# Side-chain substitutions in an antibody Fv modelled against a ParE-like toxin domain

The target was a ParE-like toxin domain-containing protein, or possibly one domain of it: MIPAKVQRKAKAILHLYAQKEVQPRKLAGGLGLALEVGYRWRLLSRDKGATWDLVSHERYNKLTRGKKPRTMR

The starting binder was an antibody Fv with heavy and light variable domains: VH: QVQLVQSGAEVKKPGASVKVSCKASGYTFTPYLINWVRQAPGQGLEWMGWIFPGRGIADYAQKVQGRVTMTADTSTSTAYMDLRSLRSDDTAVYYCARARYSRGSFRMDVWGQGTTVTVSS VL: DIVMTQTPLSLSVTPGQPASISCKSSQSLQFDDTRHLLYWYLQKPGQPPQLLIYEASNRFSGVPDRFSGSGSGTDFTLKISRVEAEDVGIYYCMQQRQEPRTFGQGTKVEIK

Predicted complex (target, then binder):
């Protein structure tokens, strides 16, 4: 249930990433890349920027606390 | 030098529409958002929304949702704000502002000179 | 919406004297451990707004060092250490922590 306004902002940020206009944060231990979408949302990539998941900040914190990423189906 | 130049003043009647242009120069247009902000006479600033010209993605403040359309023409580096069903309380100076991305936010760093729109019977 | 409240709304200053403007937000503007999404703009007479301070405390390029921003959470301050004639205008704080972006009512600064 991601607000449409958040999805639009995320899409704009991903286009900026693809154009090399923004640099994502590198997560410790090589666990992935992150981009901020406002205060409450994050874009997370675990395949070096090939695909991105839009997740809540709470979900992001759980996925990145140094544990192995859960398998995404 | 980075510059945003807006179209000239408009006088409109209630119920009409206005389309304000904002021509960018001195930088690569498509990777920056263009924000629109208005200022009623003697009042403060009110944010209206943004457009990402590279993909035509836009989002609007709730107060003007349904009456505003923001577009861009990348071949002329020009953004547009179209406000419909004008009311007297839409009388304001309308500004465009370039937004610079910085780690999760978009910073408005360069503003156009403003376009006065007057709505009166 | 996050409400931004500025005080004072008007300020008359003797040239060379300091000025201080307060901005209070109805919700925290903290973005991460170090950043608050609070911005200060100056609108000189007859001109569009210009950015002075971004993220509460960072001077934008070309802004004189007599301008400084501080604060955290919901309480922020813009200080001008020595007001000059060119500093006359209306100062606005703005938040970008959530949409819609909202501005304070403005503080008019003028010279005595």
């Amino acid at each position: 249930m991601i607000p449409a306004k958040v999805q639009r902002k995320a899409k704009a940020i991903l286009h900026l990433y693809a154009q090399k206009e923004v640099q994502p944060r590198k997560l410790a231990g090589g666990l992935g890349l992150a981009l901020e979408v406002g205060y409450r949302w994050r874009l997370l990539s675990r395949d070096k920027g090939a695909t991105w998941d839009l997740v809540s900040h709470e979900r992001y914190n759980k996925l990145t606390r140094g544990k192995k990423p859960r398998t995404m189906r | 030098q980075v510059q945003l130049v807006q179209s000239g003043a408009e006088v409109k009647k209630p119920g009409a529409s206005v389309k304000v242009s904002c021509k960018a120069s001195g930088y690569t247009f498509t990777p920056y958002l263009i924000n629109w902000v208005r200022q009623a006479p003697g009042q403060g600033l009110e944010w209206m929304g943004w457009i990402f010209p590279g993909r035509g993605i836009a989002d609007y403040a709730q107060k003007v949702q349904g009456r505003v359309t923001m577009t861009a023409d990348t071949s002329t580096s020009t953004a547009y704000m179209d406000l419909r069903s004008l009311r007297s309380d839409d009388t304001a100076v309308y500004y465009c502002a370039r937004a610079r991305y910085s780690r999760g936010s978009f910073r408005m760093d360069v503003w156009g000179q403003g376009t006065t729109v007057t709505v009166s019977s | 919406d996050i409400v931004m409240t500025q005080t004072p709304l008007s300020l008359s200053v003797t040239p060379g004297q300091p000025a201080s403007i307060s901005c209070k937000s109805s919700q925290s503007l903290q973005f991460d451990d170090t950043r608050h999404l609070l911005y200060w703009y100056l609108q000189k007479p007859g001109q569009p707004p210009q950015l002075l301070i971004y993220e509460a405390s960072n001077r934008f390029s070309g802004v004189p060092d007599r301008f400084s921003g501080s604060g955290s959470g919901t309480d922020f301050t813009l200080k001008i250490s020595r007001v000059e004639a060119e500093d006359v205008g209306i100062y606005y704080c703005m938040q970008q922590r959530q949409e819609p972006r909202t501005f304070g009512q403005g503080t008019k600064v003028e010279i005595k």

The site comprised a helical face of the target from K5 to L16, a loop bearing E21 and V22, and a strand and loop running from E36 to Y39. In the starting design, CDR-H2 lay against the helical face, while heavy D59 and light E99 paired with its basic residues. Heavy P31 met target E21, CDR-H3 covered target I13, L16 and V22, and light F31 and R97 rested on target Y39.

Residues were numbered sequentially along each chain, without an antibody numbering scheme. All structures were predicted and all binding outcomes inferred from them; nothing was measured. Each step was built on the running best, initially the starting design, and compared with it.

## 1. Heavy A58I and heavy Y101F

The variant with heavy A58I and Y101F was predicted to perform worse against the target than the running best, and was set aside. Heavy A58 had hydrogen-bonded through its backbone to target R8, and heavy Y101 had lain against target I13, L16 and V22. The variant could not be placed reliably, and the effects of added bulk and a missing hydroxyl could not be separated.

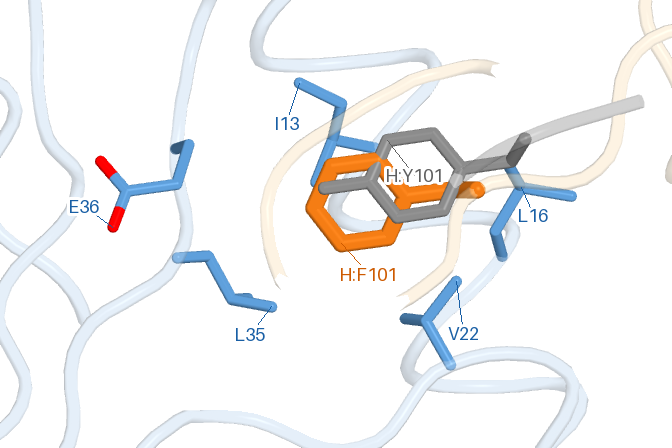
Heavy Y101F beside target I13, L16, V22, L35 and E36, with the old side chain in gray, the new one in orange and target residues in blue. In every panel, a dashed line is a polar contact in that particular model; some don't hold up in repeat predictions, and the text doesn't count them.

## 2. Heavy G54A

With heavy G54A, the binder was expected to bind the target more avidly, and this variant became the running best. The CDR-H2 glycine had made no consistent contact, whereas alanine reached target H15. Its methyl group probably filled a small space beside the imidazole ring.

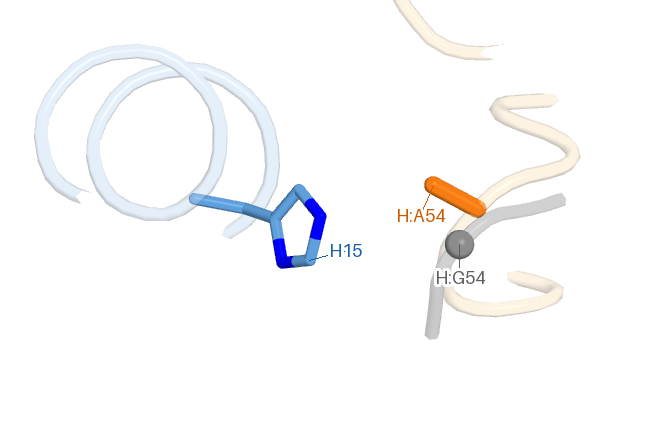
Heavy G54A beside target H15.

## 3. Heavy Y101D and light Q30M

The computed outcome of heavy Y101D with light Q30M was a large loss of target engagement, and neither was kept. In the running best, heavy Y101 contacted target I13 and V22 and hydrogen-bonded to the target E36 backbone, while light Q30 only grazed target Y39. No dependable binding arrangement emerged. A short carboxylate would plausibly suit this nonpolar patch poorly, although the step did not isolate it.

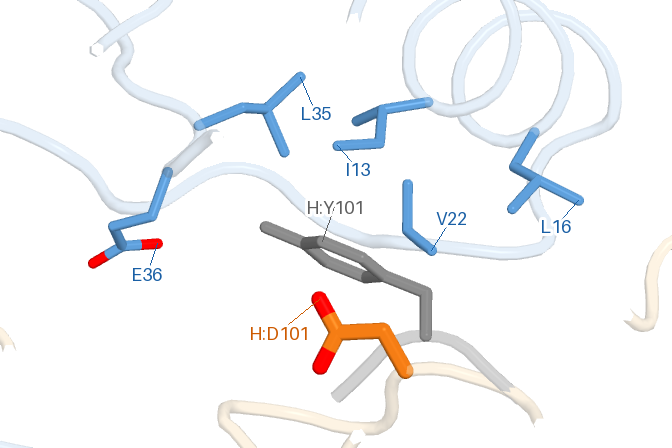
Heavy Y101D, overlaid on the earlier design's pose, with target I13, L16, V22, L35 and E36.

## 4. Light R97L

In silico, the affinity of the light R97L variant was on par with the running best, which was retained. Arginine and leucine both leaned on target Y39 from CDR-L3, suggesting that this contact did not need a positive charge.

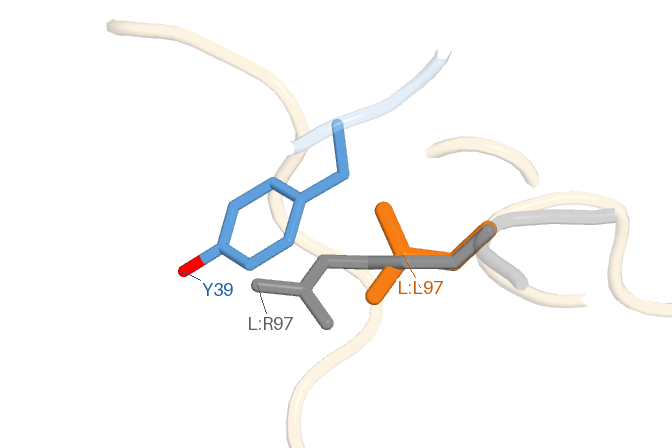
Light R97L beside target Y39.

## 5. Heavy P31S

Heavy P31S left the binder's modelled hold on the target tighter, and was carried forward. Serine preserved the contact that proline had made with target E21 from CDR-H1 and added a hydrogen bond to it. Elsewhere, heavy F106 gained contact with target L16, while heavy R100 lost a salt bridge to target E21. A hydroxyl was probably a better partner for the glutamate than a ring with no donor.

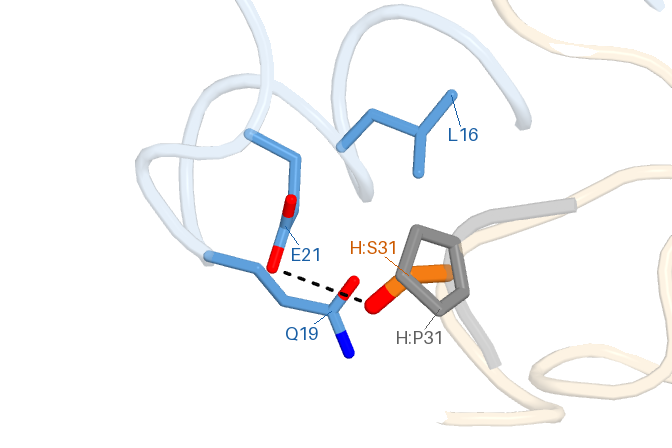
Heavy P31S with target L16, Q19 and E21.

## 6. Heavy Y101R

Against the target, the heavy Y101R variant performed far worse in the predictions than the running best, and was dropped. Tyrosine had covered target I13 and V22 and bonded to the target E36 backbone; with arginine, the binder's placement became uncertain. A flexible, charged side chain apparently could not replace the aromatic ring on this hydrophobic surface.

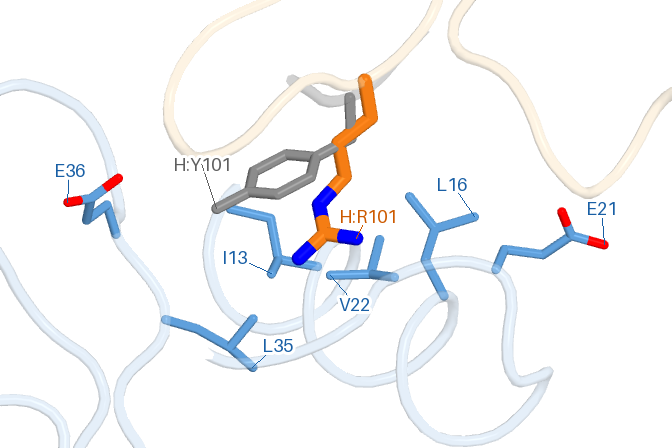
Heavy Y101R, overlaid on the earlier design's pose, with target I13, L16, E21, V22, L35 and E36.

## 7. Light Q30L

With light Q30L, the binder was expected to bind much as before, so glutamine stayed. Both side chains merely brushed target Y39, consistent with a peripheral position in CDR-L1. Contacts between heavy G104 and target G38, heavy F106 and target K9, and light R35 and target E36 disappeared without evident cost.

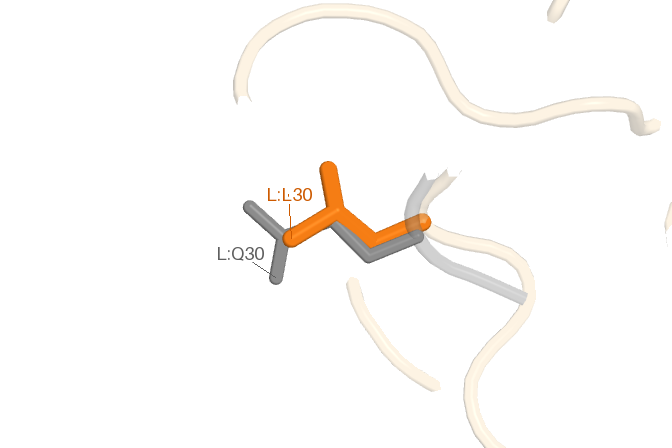
Light Q30L, with no target residue near enough to be drawn.

## 8. Light R97Q

The predicted outcome of light R97Q was essentially no change in target engagement, and the running best stood. Glutamine lay against target Y39 as arginine and leucine had. Charged, nonpolar and neutral polar side chains thus seemed to serve comparably here.

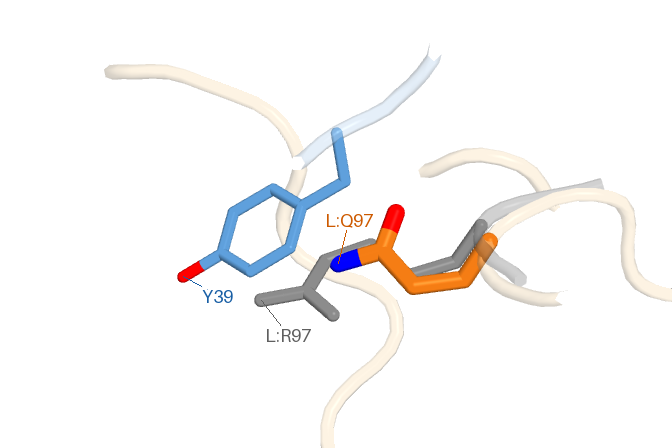
Light R97Q beside target Y39.

## 9. Heavy R55Y and light F31Y

With heavy R55Y and light F31Y, computed affinity declined relative to the running best, and the pair was discarded. Heavy Y55 kept arginine's contact with target H15, added a hydrogen bond to it and reached target K11. Light Y31 still covered target E36, G38 and Y39, now hydrogen-bonding to E36 and the G38 backbone. However, target K5 lost its salt bridge with heavy D59 and its hydrogen bond with the heavy Y60 backbone. The new bonds may not have repaid those losses or the cost of stripping water from the hydroxyls, but neither substitution could be blamed alone.

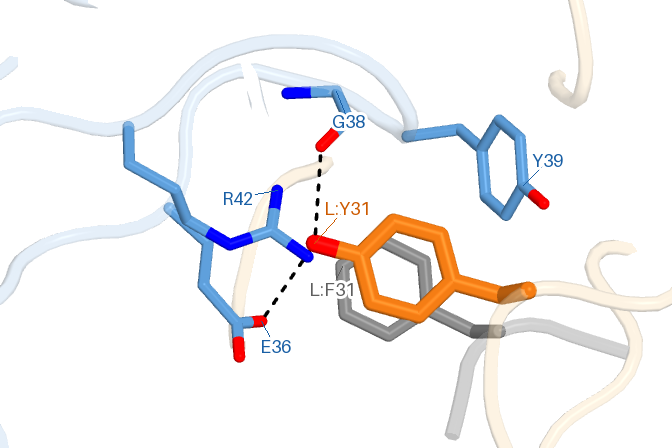
Light F31Y with target E36, G38, Y39 and R42.

## 10. Heavy L33F and light R97M

Together, heavy L33F and light R97M tightened the predicted hold on the target, giving a new running best. Heavy L33 had lacked a stable contact, whereas phenylalanine reached from CDR-H1 to target A12, whose small side chain plausibly left room for a ring. Light M97 maintained the contact with target Y39.

Nearby, heavy R100 regained its salt bridge to target E21 and bonded to that residue's backbone. Heavy Y101 gained a hydrogen bond to the target G38 backbone but left target V22, while heavy G104 and F106 lost contacts with target G38 and K9, respectively. The improvement could be assigned only to the pair.

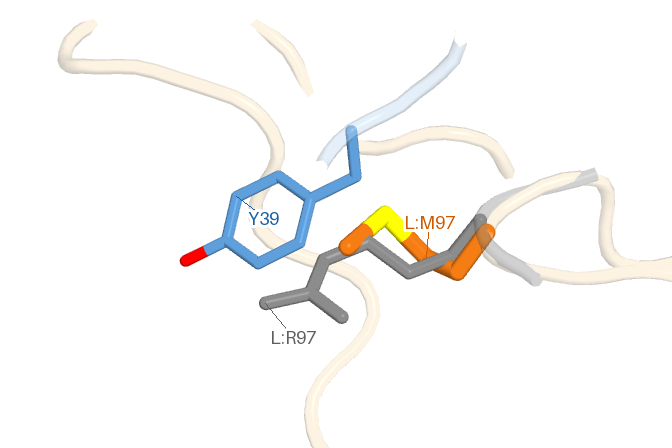
Light R97M beside target Y39.

## 11. Heavy R55E and heavy R103Y

The variant with heavy R55E and R103Y was modelled as performing on par with the running best, and was not adopted. Heavy R55 had touched target H15 and the like-charged K11; glutamate removed that repulsion and hydrogen-bonded to H15. Heavy Y103 settled against target R25, which arginine had scarcely reached. Light D33 also gained a salt bridge to target K68, while heavy Y101 lost its bond to target G38. These changes may have been minor or offsetting.

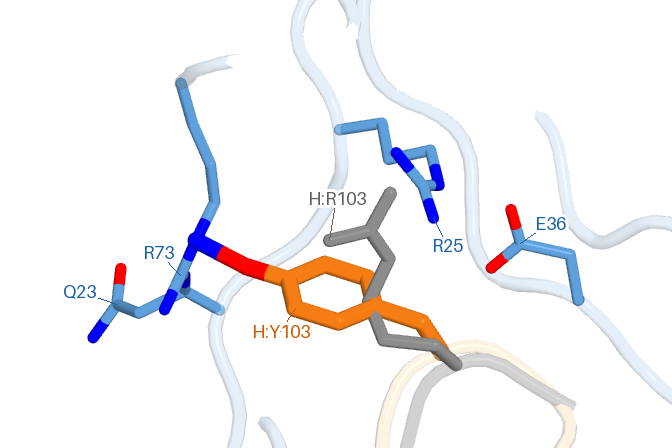
Heavy R103Y with target Q23, R25, E36 and R73.

## 12. Heavy F52V and heavy R55Y

With heavy F52V and R55Y, the binder was expected to bind far less avidly, and both were rejected. Heavy F52 had spanned target A12, H15 and L16, with heavy R55 alongside on target K11 and H15. The resulting complex was too uncertain for its contacts to explain the loss.

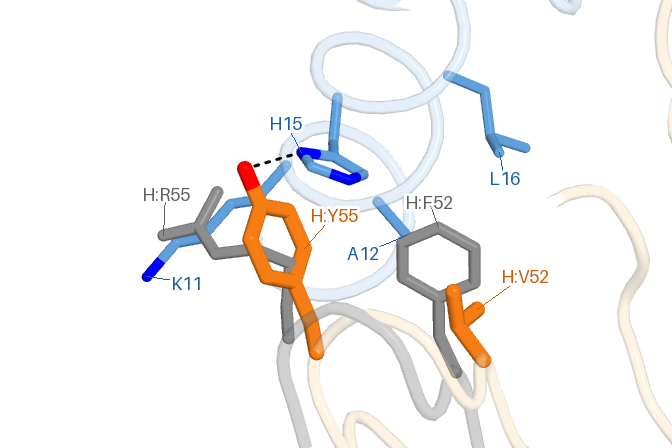
Heavy F52V and R55Y with target K11, A12, H15 and L16.

## 13. Heavy F52V

The modelled outcome of heavy F52V alone was a large loss of engagement, so phenylalanine was retained. Valine touched target A12 and L16 but no longer H15. New contacts from heavy F33 to target L16 and heavy W50 to target A12 did not compensate, suggesting that the ring's reach across the helix mattered.

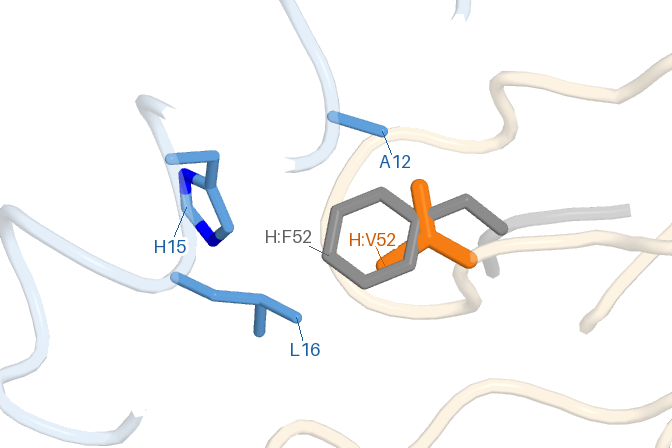
Heavy F52V with target A12, H15 and L16.

## 14. Heavy F52N

In silico, the affinity of the heavy F52N variant fell steeply below the running best, and it was discarded. No trustworthy placement was obtained. A small polar amide was presumably a poor replacement for the ring that had covered target A12, H15 and L16.

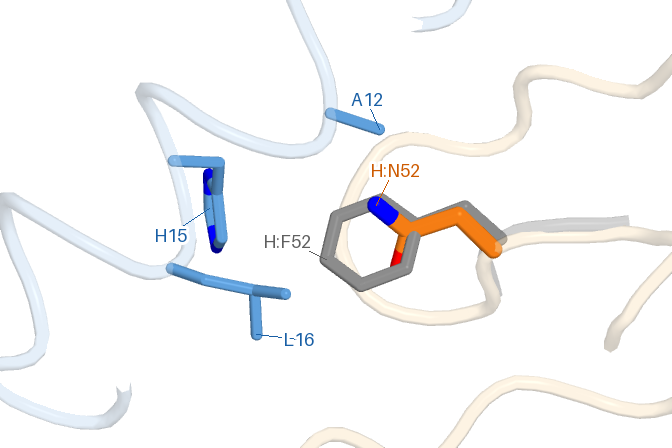
Heavy F52N, overlaid on the earlier design's pose, with target A12, H15 and L16.

## 15. Heavy F52I

Heavy F52I left the predicted hold far looser, and was not kept. Like valine, isoleucine retained target A12 and L16 but lost H15. Heavy F33, W50 and F106 gained contacts with target L16, A12 and K9, respectively, without rescuing the variant. Hydrophobicity alone therefore seemed insufficient without phenylalanine's length and flat shape.

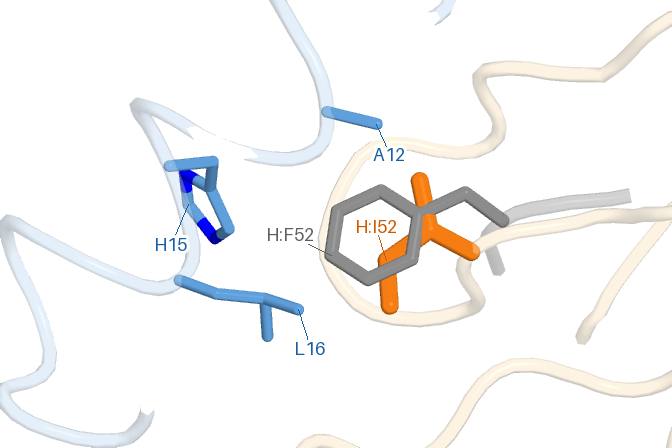
Heavy F52I with target A12, H15 and L16.

## 16. Heavy R55E and light M97L

The variant with heavy R55E and light M97L was predicted to perform about as well as the running best, which remained in place. Heavy E55 turned the like-charge pairing with target K11 into a salt bridge and hydrogen-bonded to target H15, while light L97 stayed on target Y39. Heavy F106 regained target K9, and heavy Y101 lost its bond to target G38. The better charge match brought no evident benefit, perhaps because water competes for surface charges.

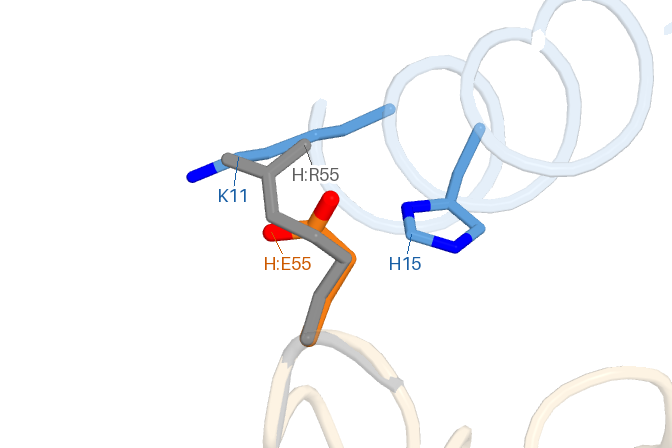
Heavy R55E with target K11 and H15.

## 17. Light M97L

With light M97L alone, the binder was expected to bind about as before, so methionine was kept. Either side chain rested on target Y39. Heavy Y101 exchanged its bond to target G38 for contacts with target L16 and V22, and heavy R100 lost its bond to the target E21 backbone. The tolerance at light 97 pointed indirectly to heavy L33F in step 10, although that substitution was never examined alone.

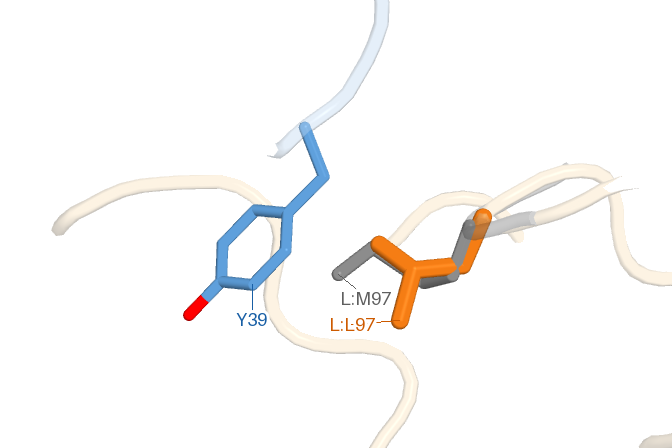
Light M97L beside target Y39.

## 18. Light E99D

The computed outcome of light E99D was no appreciable change in engagement, and it was not carried forward. Glutamate had formed a salt bridge from CDR-L3 to target K9, whereas the shorter aspartate only skimmed target K5 and K9. Either the bridge contributed little, or a renewed contact between heavy F106 and target K9 may have offset its loss.

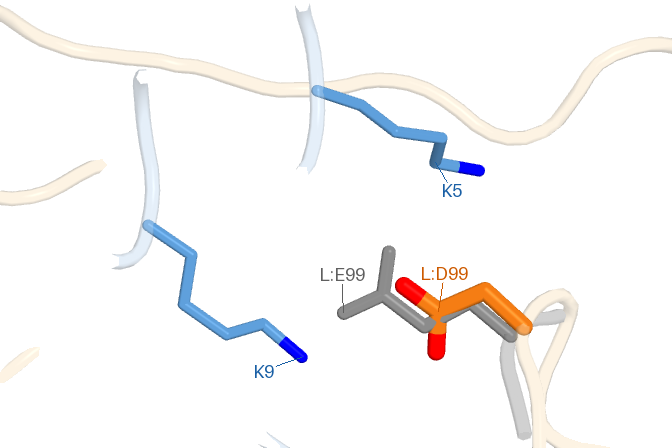
Light E99D with target K5 and K9.

## The final design and the preferences of the site

The best design overall came from step 10 and carried heavy P31S, L33F and G54A with light R97M. Its predicted binding ranked far above that of the start, and its interface was modelled with moderate confidence.

Its sequence was: VH: QVQLVQSGAEVKKPGASVKVSCKASGYTFTSYFINWVRQAPGQGLEWMGWIFPARGIADYAQKVQGRVTMTADTSTSTAYMDLRSLRSDDTAVYYCARARYSRGSFRMDVWGQGTTVTVSS VL: DIVMTQTPLSLSVTPGQPASISCKSSQSLQFDDTRHLLYWYLQKPGQPPQLLIYEASNRFSGVPDRFSGSGSGTDFTLKISRVEAEDVGIYYCMQQMQEPRTFGQGTKVEIK

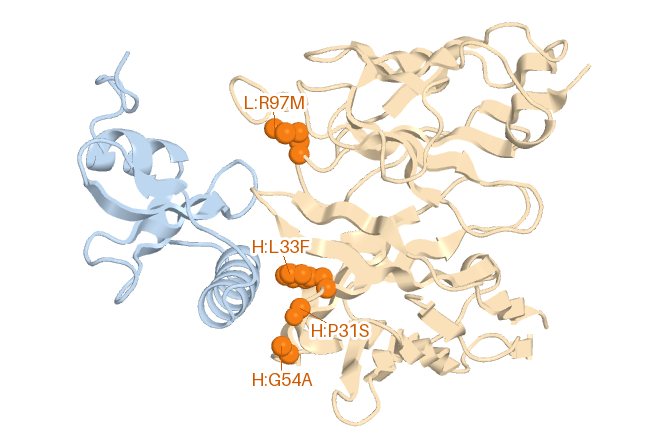
The whole final complex, with the target in pale blue, the binder in pale orange and side chains that differ from the start as orange spheres.

The predictions favored an aromatic core against the target helix: phenylalanine at heavy 52 across A12, H15 and L16, and tyrosine at heavy 101 on I13, within hydrogen-bonding reach of the E36 and G38 backbone. Around this core they favored alanine over glycine at heavy 54 beside target H15, and serine over proline at heavy 31 beside target E21. Phenylalanine at heavy 33, over target A12, was supported as part of a pair.

Heavy W50, I57, A58 and D59 lined the basic part of the target helix, heavy R100 paired with target E21, and light F31 covered target E36, G38 and Y39, although none was varied alone. Light 97 accepted every side chain tried against target Y39, and leucine at light 30 and aspartate at light 99 were tolerated.

The predictions argued most strongly against smaller aliphatic or polar residues at heavy 52 and charged residues at heavy 101. They also disfavored heavy A58I with Y101F, and heavy R55Y with light F31Y. Extra hydrogen bonds and salt bridges did not reliably help, so the favored course was to preserve the aromatic core and add close-fitting contacts around it.